User: A lone arginine stands among the loop prolines at a site on my target, a RidA family protein. I have a 72-residue minibinder for it.

Target: MSSIVFHRAPSAAPPPPSARYSHAVEAGGWLYVTGQLPVDPDAPDHPLPEGIEAQAQLCFRNLERIVEHAGFALSNTVFVRIYLREFDADYTDFNRVYDRYFDDAARLPARTTIGVAQLGRNARVEIDAVLHAVR

Starting binder: MTEEEKQELLGYVKQALAAKTSEEATDALYKMMYAGKDVKDPDDKKFAHRAFLPIAKRARKLEKAEIKARRQ

Advisor: All structures and binding effects here come from structure prediction, not laboratory measurement. Each round modifies the current lead, initially your starting binder.

User: Binder Y30, on helix 2, rests against target R8 and P15. Should I prioritize Y30T?

Advisor: No, predicted binding falls. The variant has no reliable placement, perhaps because threonine cannot cover the surface that the ring does.

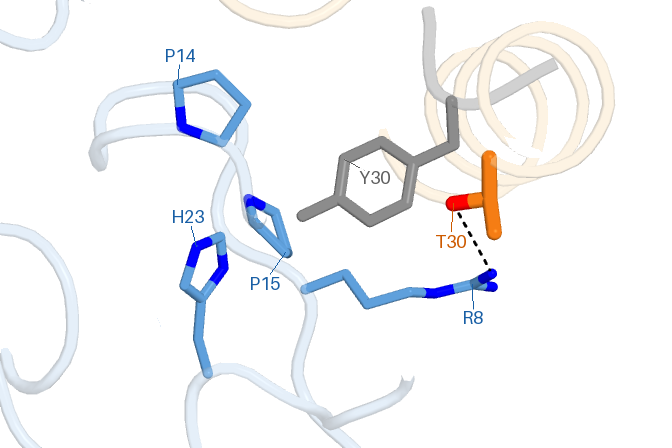
Y30T (old side chain gray, new orange) beside target R8, P14 and P15 (blue). Dashes in these pictures mark polar contacts in a single prediction; some don't hold up in repeat predictions, and the text doesn't count them.

User: Binder T26 touches target R8. Should T26V go into affinity maturation?

Advisor: It's optional; predicted binding seems unaffected, so T26 stays. The similarly sized valine keeps that contact and adds target P10, while binder Y30 reaches target P14, without evident benefit.

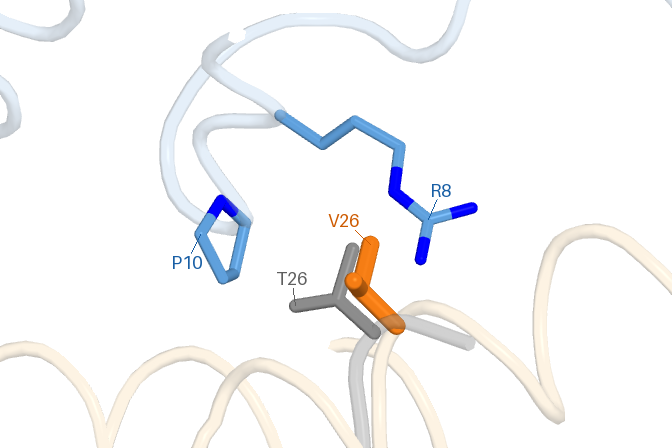
T26V beside target R8 and P10.

User: On helix 3, binder R60 hydrogen-bonds to target P10 and P41 and pairs with D42. Binder E63 bonds to target S11 and H69, and binder R70 to that histidine's backbone. Are R60Y, E63W and R70T together an improvement or a liability?

Advisor: A large predicted liability. No dependable pose emerges, possibly because a polar network is dismantled, though no single substitution can be blamed.

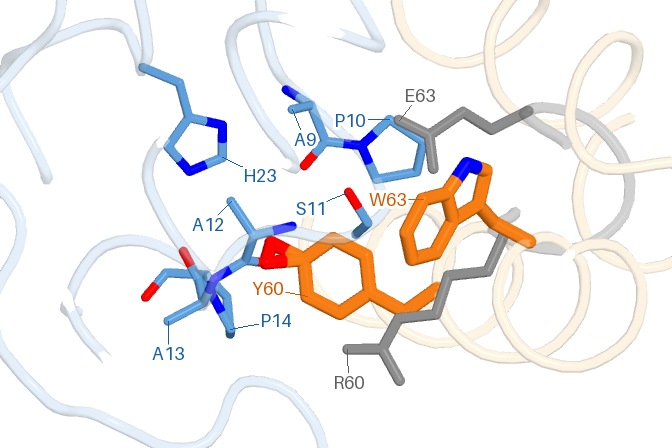
R60Y and E63W near target P10 and S11.

User: Binder E23 only grazes target R8. True or false: E23D would cost some binding.

Advisor: False; predicted binding rises greatly, making this the current lead. D23 forms a salt bridge and a backbone hydrogen bond with target R8, so the shorter side chain probably positions its charge better. Binder H49 and F52 also gain contact with target D42, and binder I67 moves from target E68 to H69.

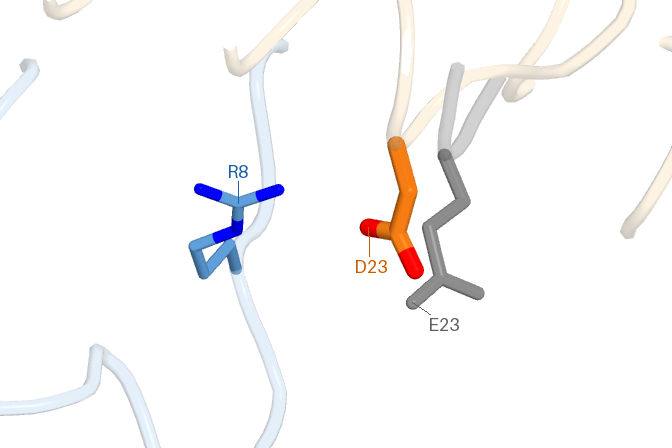
E23D beside target R8.

User: Binder Y34 skims target P17 and S18, while binder R60 and E63 hold target P10 and S11. Claim: a variant with Y34S, R60Q and E63I binds about as well as the current lead.

Advisor: False; it is predicted to bind far worse, with no settled placement. Losing the two charged, hydrogen-bonding side chains is a plausible cause.

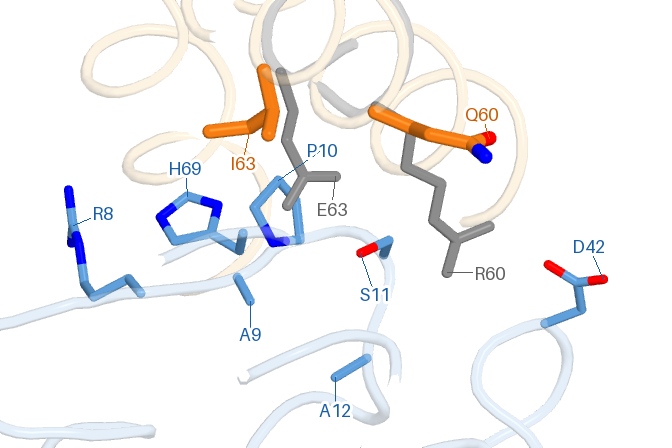
R60Q and E63I, overlaid on the earlier pose, near target P10, S11, D42 and H69.

User: Binder E63 touches target P10 and bonds to S11 and H69. Does E63D impair binding?

Advisor: No, modelled binding is left intact, and the current lead keeps E63. Aspartate retains the target P10 contact and H69 bond, and binder F52 gains target P14. The lost bonds to target S11 appear dispensable here.

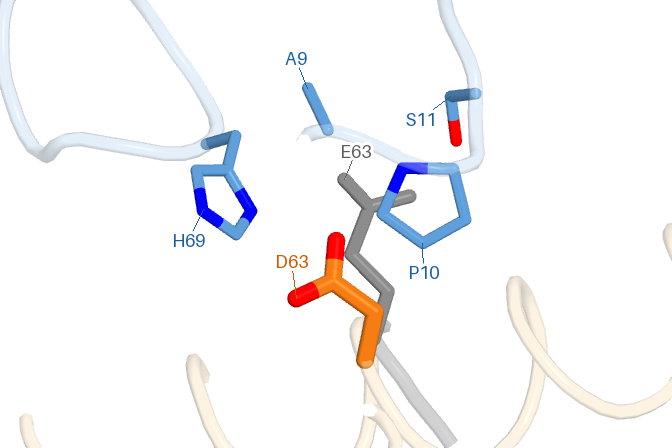
E63D beside target P10, S11 and H69.

User: Binder Y30 meets target R8 and P15, binder E63 meets target S11 and H69, and binder R71 pairs with target E68. Should I prioritize Y30F, E63W and R71A together?

Advisor: No, predicted binding falls sharply, leaving no trustworthy pose. Bulky tryptophan may fit poorly where a carboxylate sat, but this round doesn't isolate it.

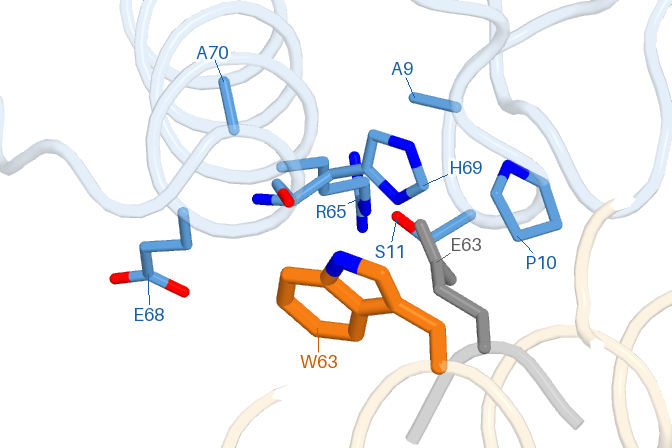
E63W near target P10, S11 and H69.

User: Binder D23 grips target R8, while binder K40 and K61 lack lasting contacts. Should D23E, K40E and K61A go forward?

Advisor: No, they seem to undermine predicted binding severely. E23 keeps the salt bridge but loses the backbone bond, and binder H49 and F52 release target D42. This mirrors the E23D gain, suggesting that side-chain length matters.

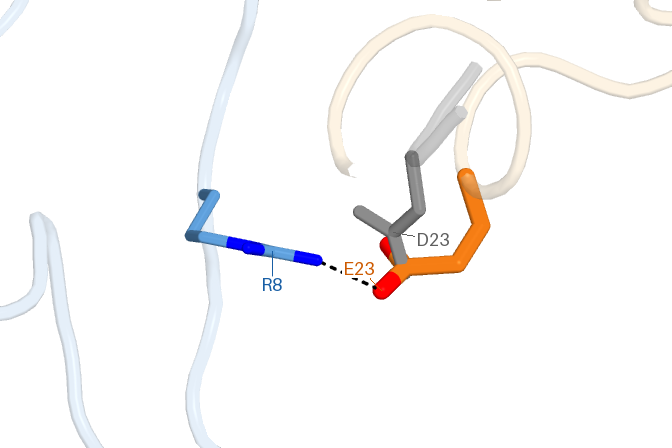
D23E beside target R8.

User: Binder K31 and K40 have no stable target partner, and Y34 only brushes target P17 and S18. Do K31E, Y34E and K40E help or hurt?

Advisor: They improve predicted binding, and all join the current lead. E34 hydrogen-bonds to target S18 at both backbone and side chain, binder F52 gains target P14, and binder L53 gains target D42. E31 and E40 remain unengaged, so E34 is the likeliest contributor, though overall charge could matter too.

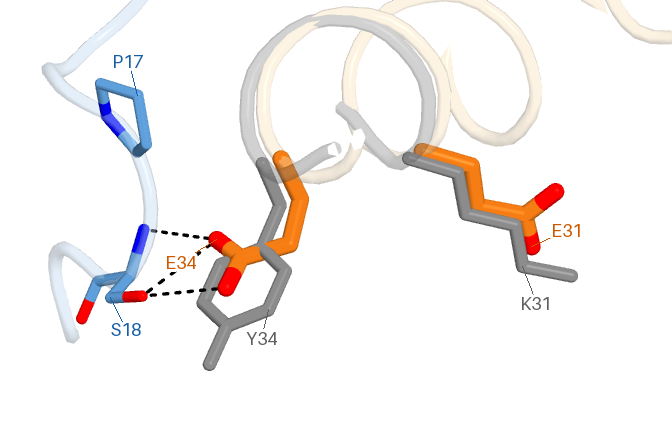
Y34E and K31E with target P17 and S18.

User: Binder D23 holds target R8, binder M33 covers target P14 and P17, and binder K37 also touches that last proline. True or false: D23S, M33S and K37R would cost binding.

Advisor: True, much predicted binding is lost. S33 keeps only target P17, S23 and R37 disengage, and the pose shifts, bringing helix 2 against target P16. Removing both a charged anchor and nonpolar bulk probably lets it slide.

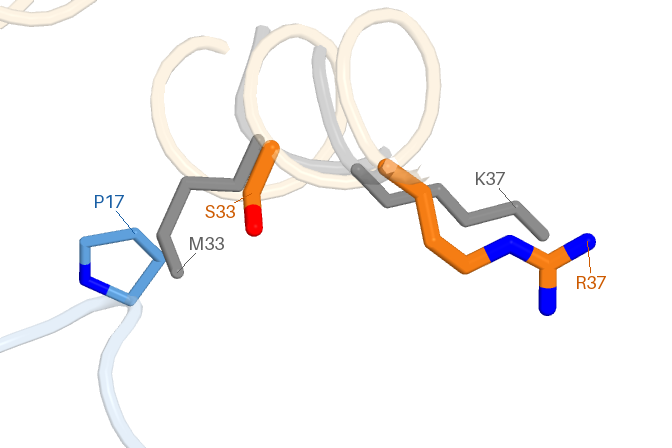
M33S and K37R near target P17, with the old binder overlaid on the new pose.

User: Binder Y30 lies against target R8 and P15, and binder R60 links target P10, P41 and D42. Claim: Y30K with R60K binds about equally to the current lead.

Advisor: False; computed binding is far worse and the placement uncertain. Lysine offers neither tyrosine's ring nor arginine's spread of hydrogen-bond donors, and either loss could matter.

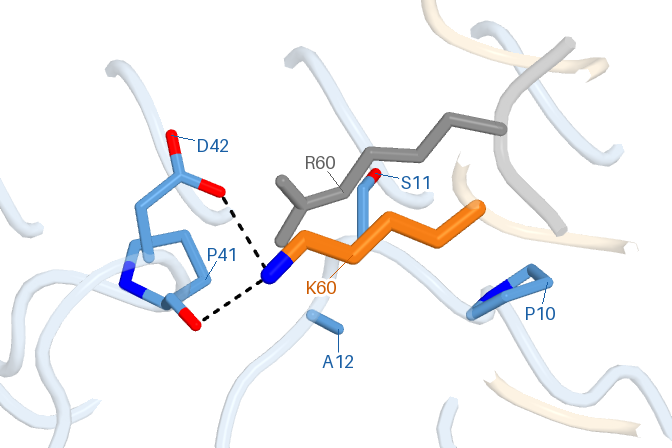
R60K near target P10, P41 and D42.

User: Binder A51 has no lasting contact, and F52 nestles against target P14, D42 and P44. Do A51V and F52Y impair binding?

Advisor: No, they improve predicted binding and enter the current lead. Y52 keeps that packing and hydrogen-bonds to the backbone of target P41, while binder H49 gains target A43. V51 stays unengaged. The hydroxyl may help, but the credit belongs to the pair.

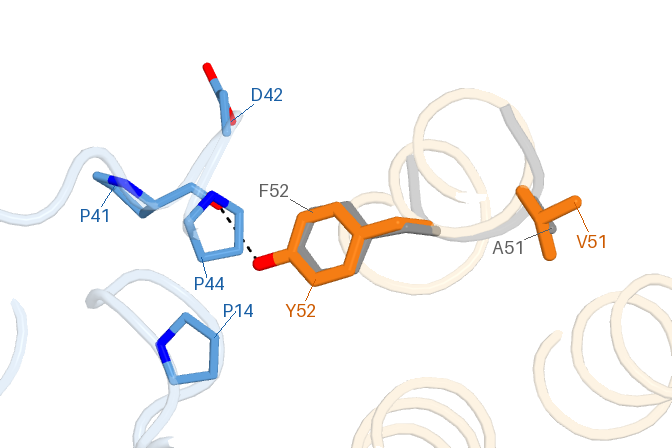
F52Y and A51V with target P14, P41, D42 and P44.

User: Binder S22 grazes target P10, binder D43 has no steady partner, and binder Y52 bonds to target P41. Should I prioritize S22T, D43E and Y52F?

Advisor: There's no particular reason; predicted binding is about unchanged, and the current lead stands. T22 settles against target P10, E43 stays free, and F52 keeps the packing without the bond. Either the hydroxyl matters little or the other substitutions compensate.

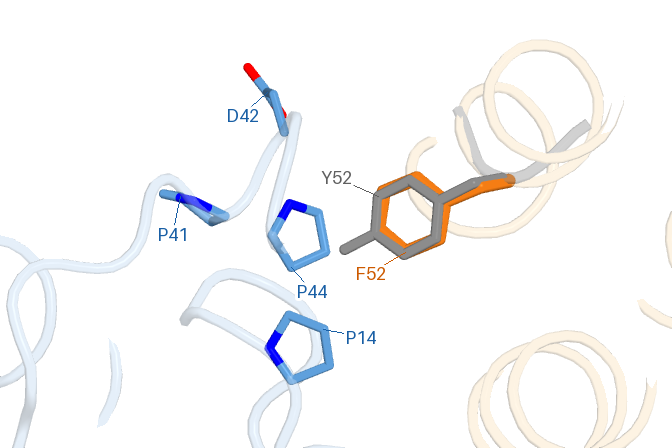
Y52F beside target P14, P41, D42 and P44.

User: Binder Y30 still covers target R8 and P15. Should Y30K alone go into affinity maturation?

Advisor: No, it seems to undermine predicted binding badly, and no convincing pose remains. As with threonine, the ring's packing is presumably missed, and lysine may also repel target R8.

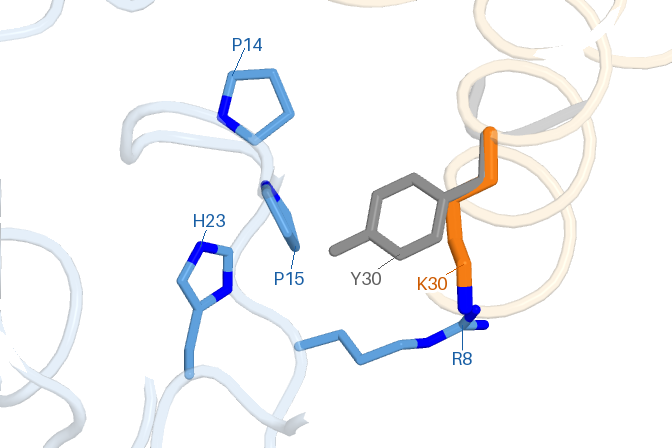
Y30K, overlaid on the earlier pose, near target R8 and P15.

User: Binder H49 bonds to target D42's backbone and touches A43, while binder Y52 meets target P14, P41, D42 and P44. Is H49F with Y52F an improvement or a liability?

Advisor: A predicted liability. F49 keeps only target A43, F52 only target P44, and binder L53 leaves target D42. Since Y52F was tolerated in other company, I suspect the loss of histidine's bond, or of both bonds together.

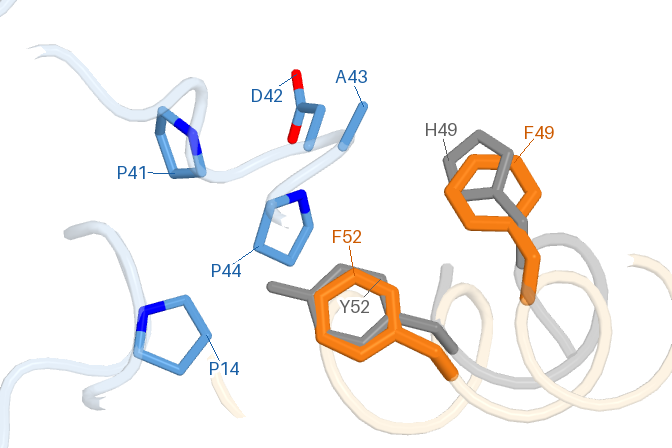
Y52F and H49F near target P41, D42, A43 and P44.

User: Binder Y52 spans target P14 and the loop from P41 to P44. Does Y52W impair binding?

Advisor: Yes, predicted binding is greatly impaired. Tryptophan keeps target D42 and P44 but loses P14 and P41, and binder H49 and L53 lose their loop contacts. The larger ring probably fits too poorly for its neighbours to stay seated.

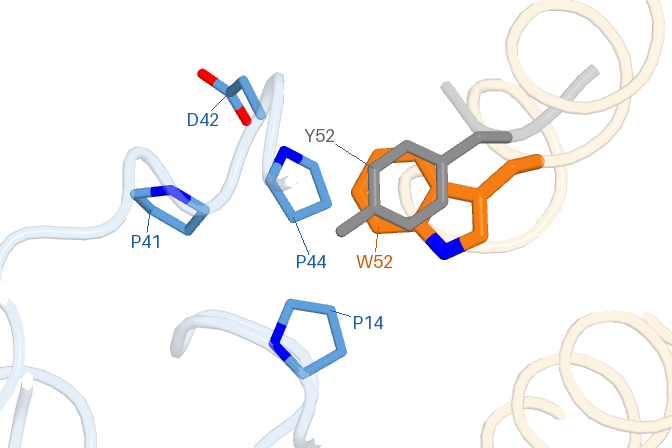
Y52W beside target P14, P41, D42 and P44.

User: At that same tyrosine between the target's prolines, should I prioritize Y52R?

Advisor: No, expected binding falls steeply. Arginine finds no lasting contact, and binder H49 and L53 again let go. A flexible, charged chain seems a poor replacement for a ring against prolines.

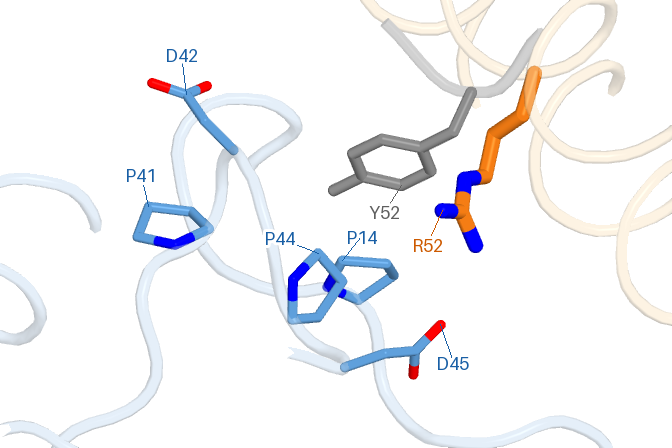
Y52R near target P14, D42 and P44.

User: Which design comes out best?

Advisor: The one carrying E23D, K31E, Y34E, K40E, A51V and F52Y. It has a confidently modelled interface and is predicted to bind far better than the start.

Final binder: MTEEEKQELLGYVKQALAAKTSDEATDALYEMMEAGKDVEDPDDKKFAHRVYLPIAKRARKLEKAEIKARRQ

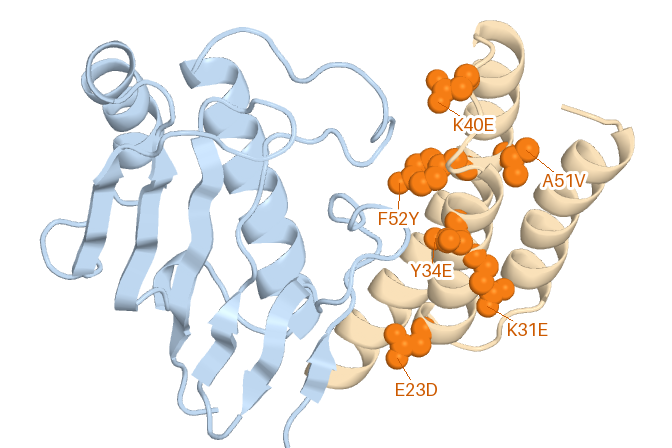
The final complex, with the target pale blue, the binder pale orange and side chains that differ from the start as orange spheres.

User: What does this target want from a binder?

Advisor: The predictions favor rings against its prolines, surrounded by well-placed polar groups. On binder helix 2, that means a short acid at 23 for target R8 and tyrosine at 30 against target R8 and P15. Binder M33 over target P14 and P17, and binder E34 at target S18, have support only from combined substitutions.

On binder helix 3, they favor tyrosine or possibly phenylalanine at 52, and either acid at 63 for target H69. Grouped substitutions also suggest keeping binder H49 and R60 to hydrogen-bond with the target's loops.

They disfavor threonine or lysine at binder position 30, tryptophan or arginine at 52, a longer acid at 23, and removing the charges at 60 and 63 together.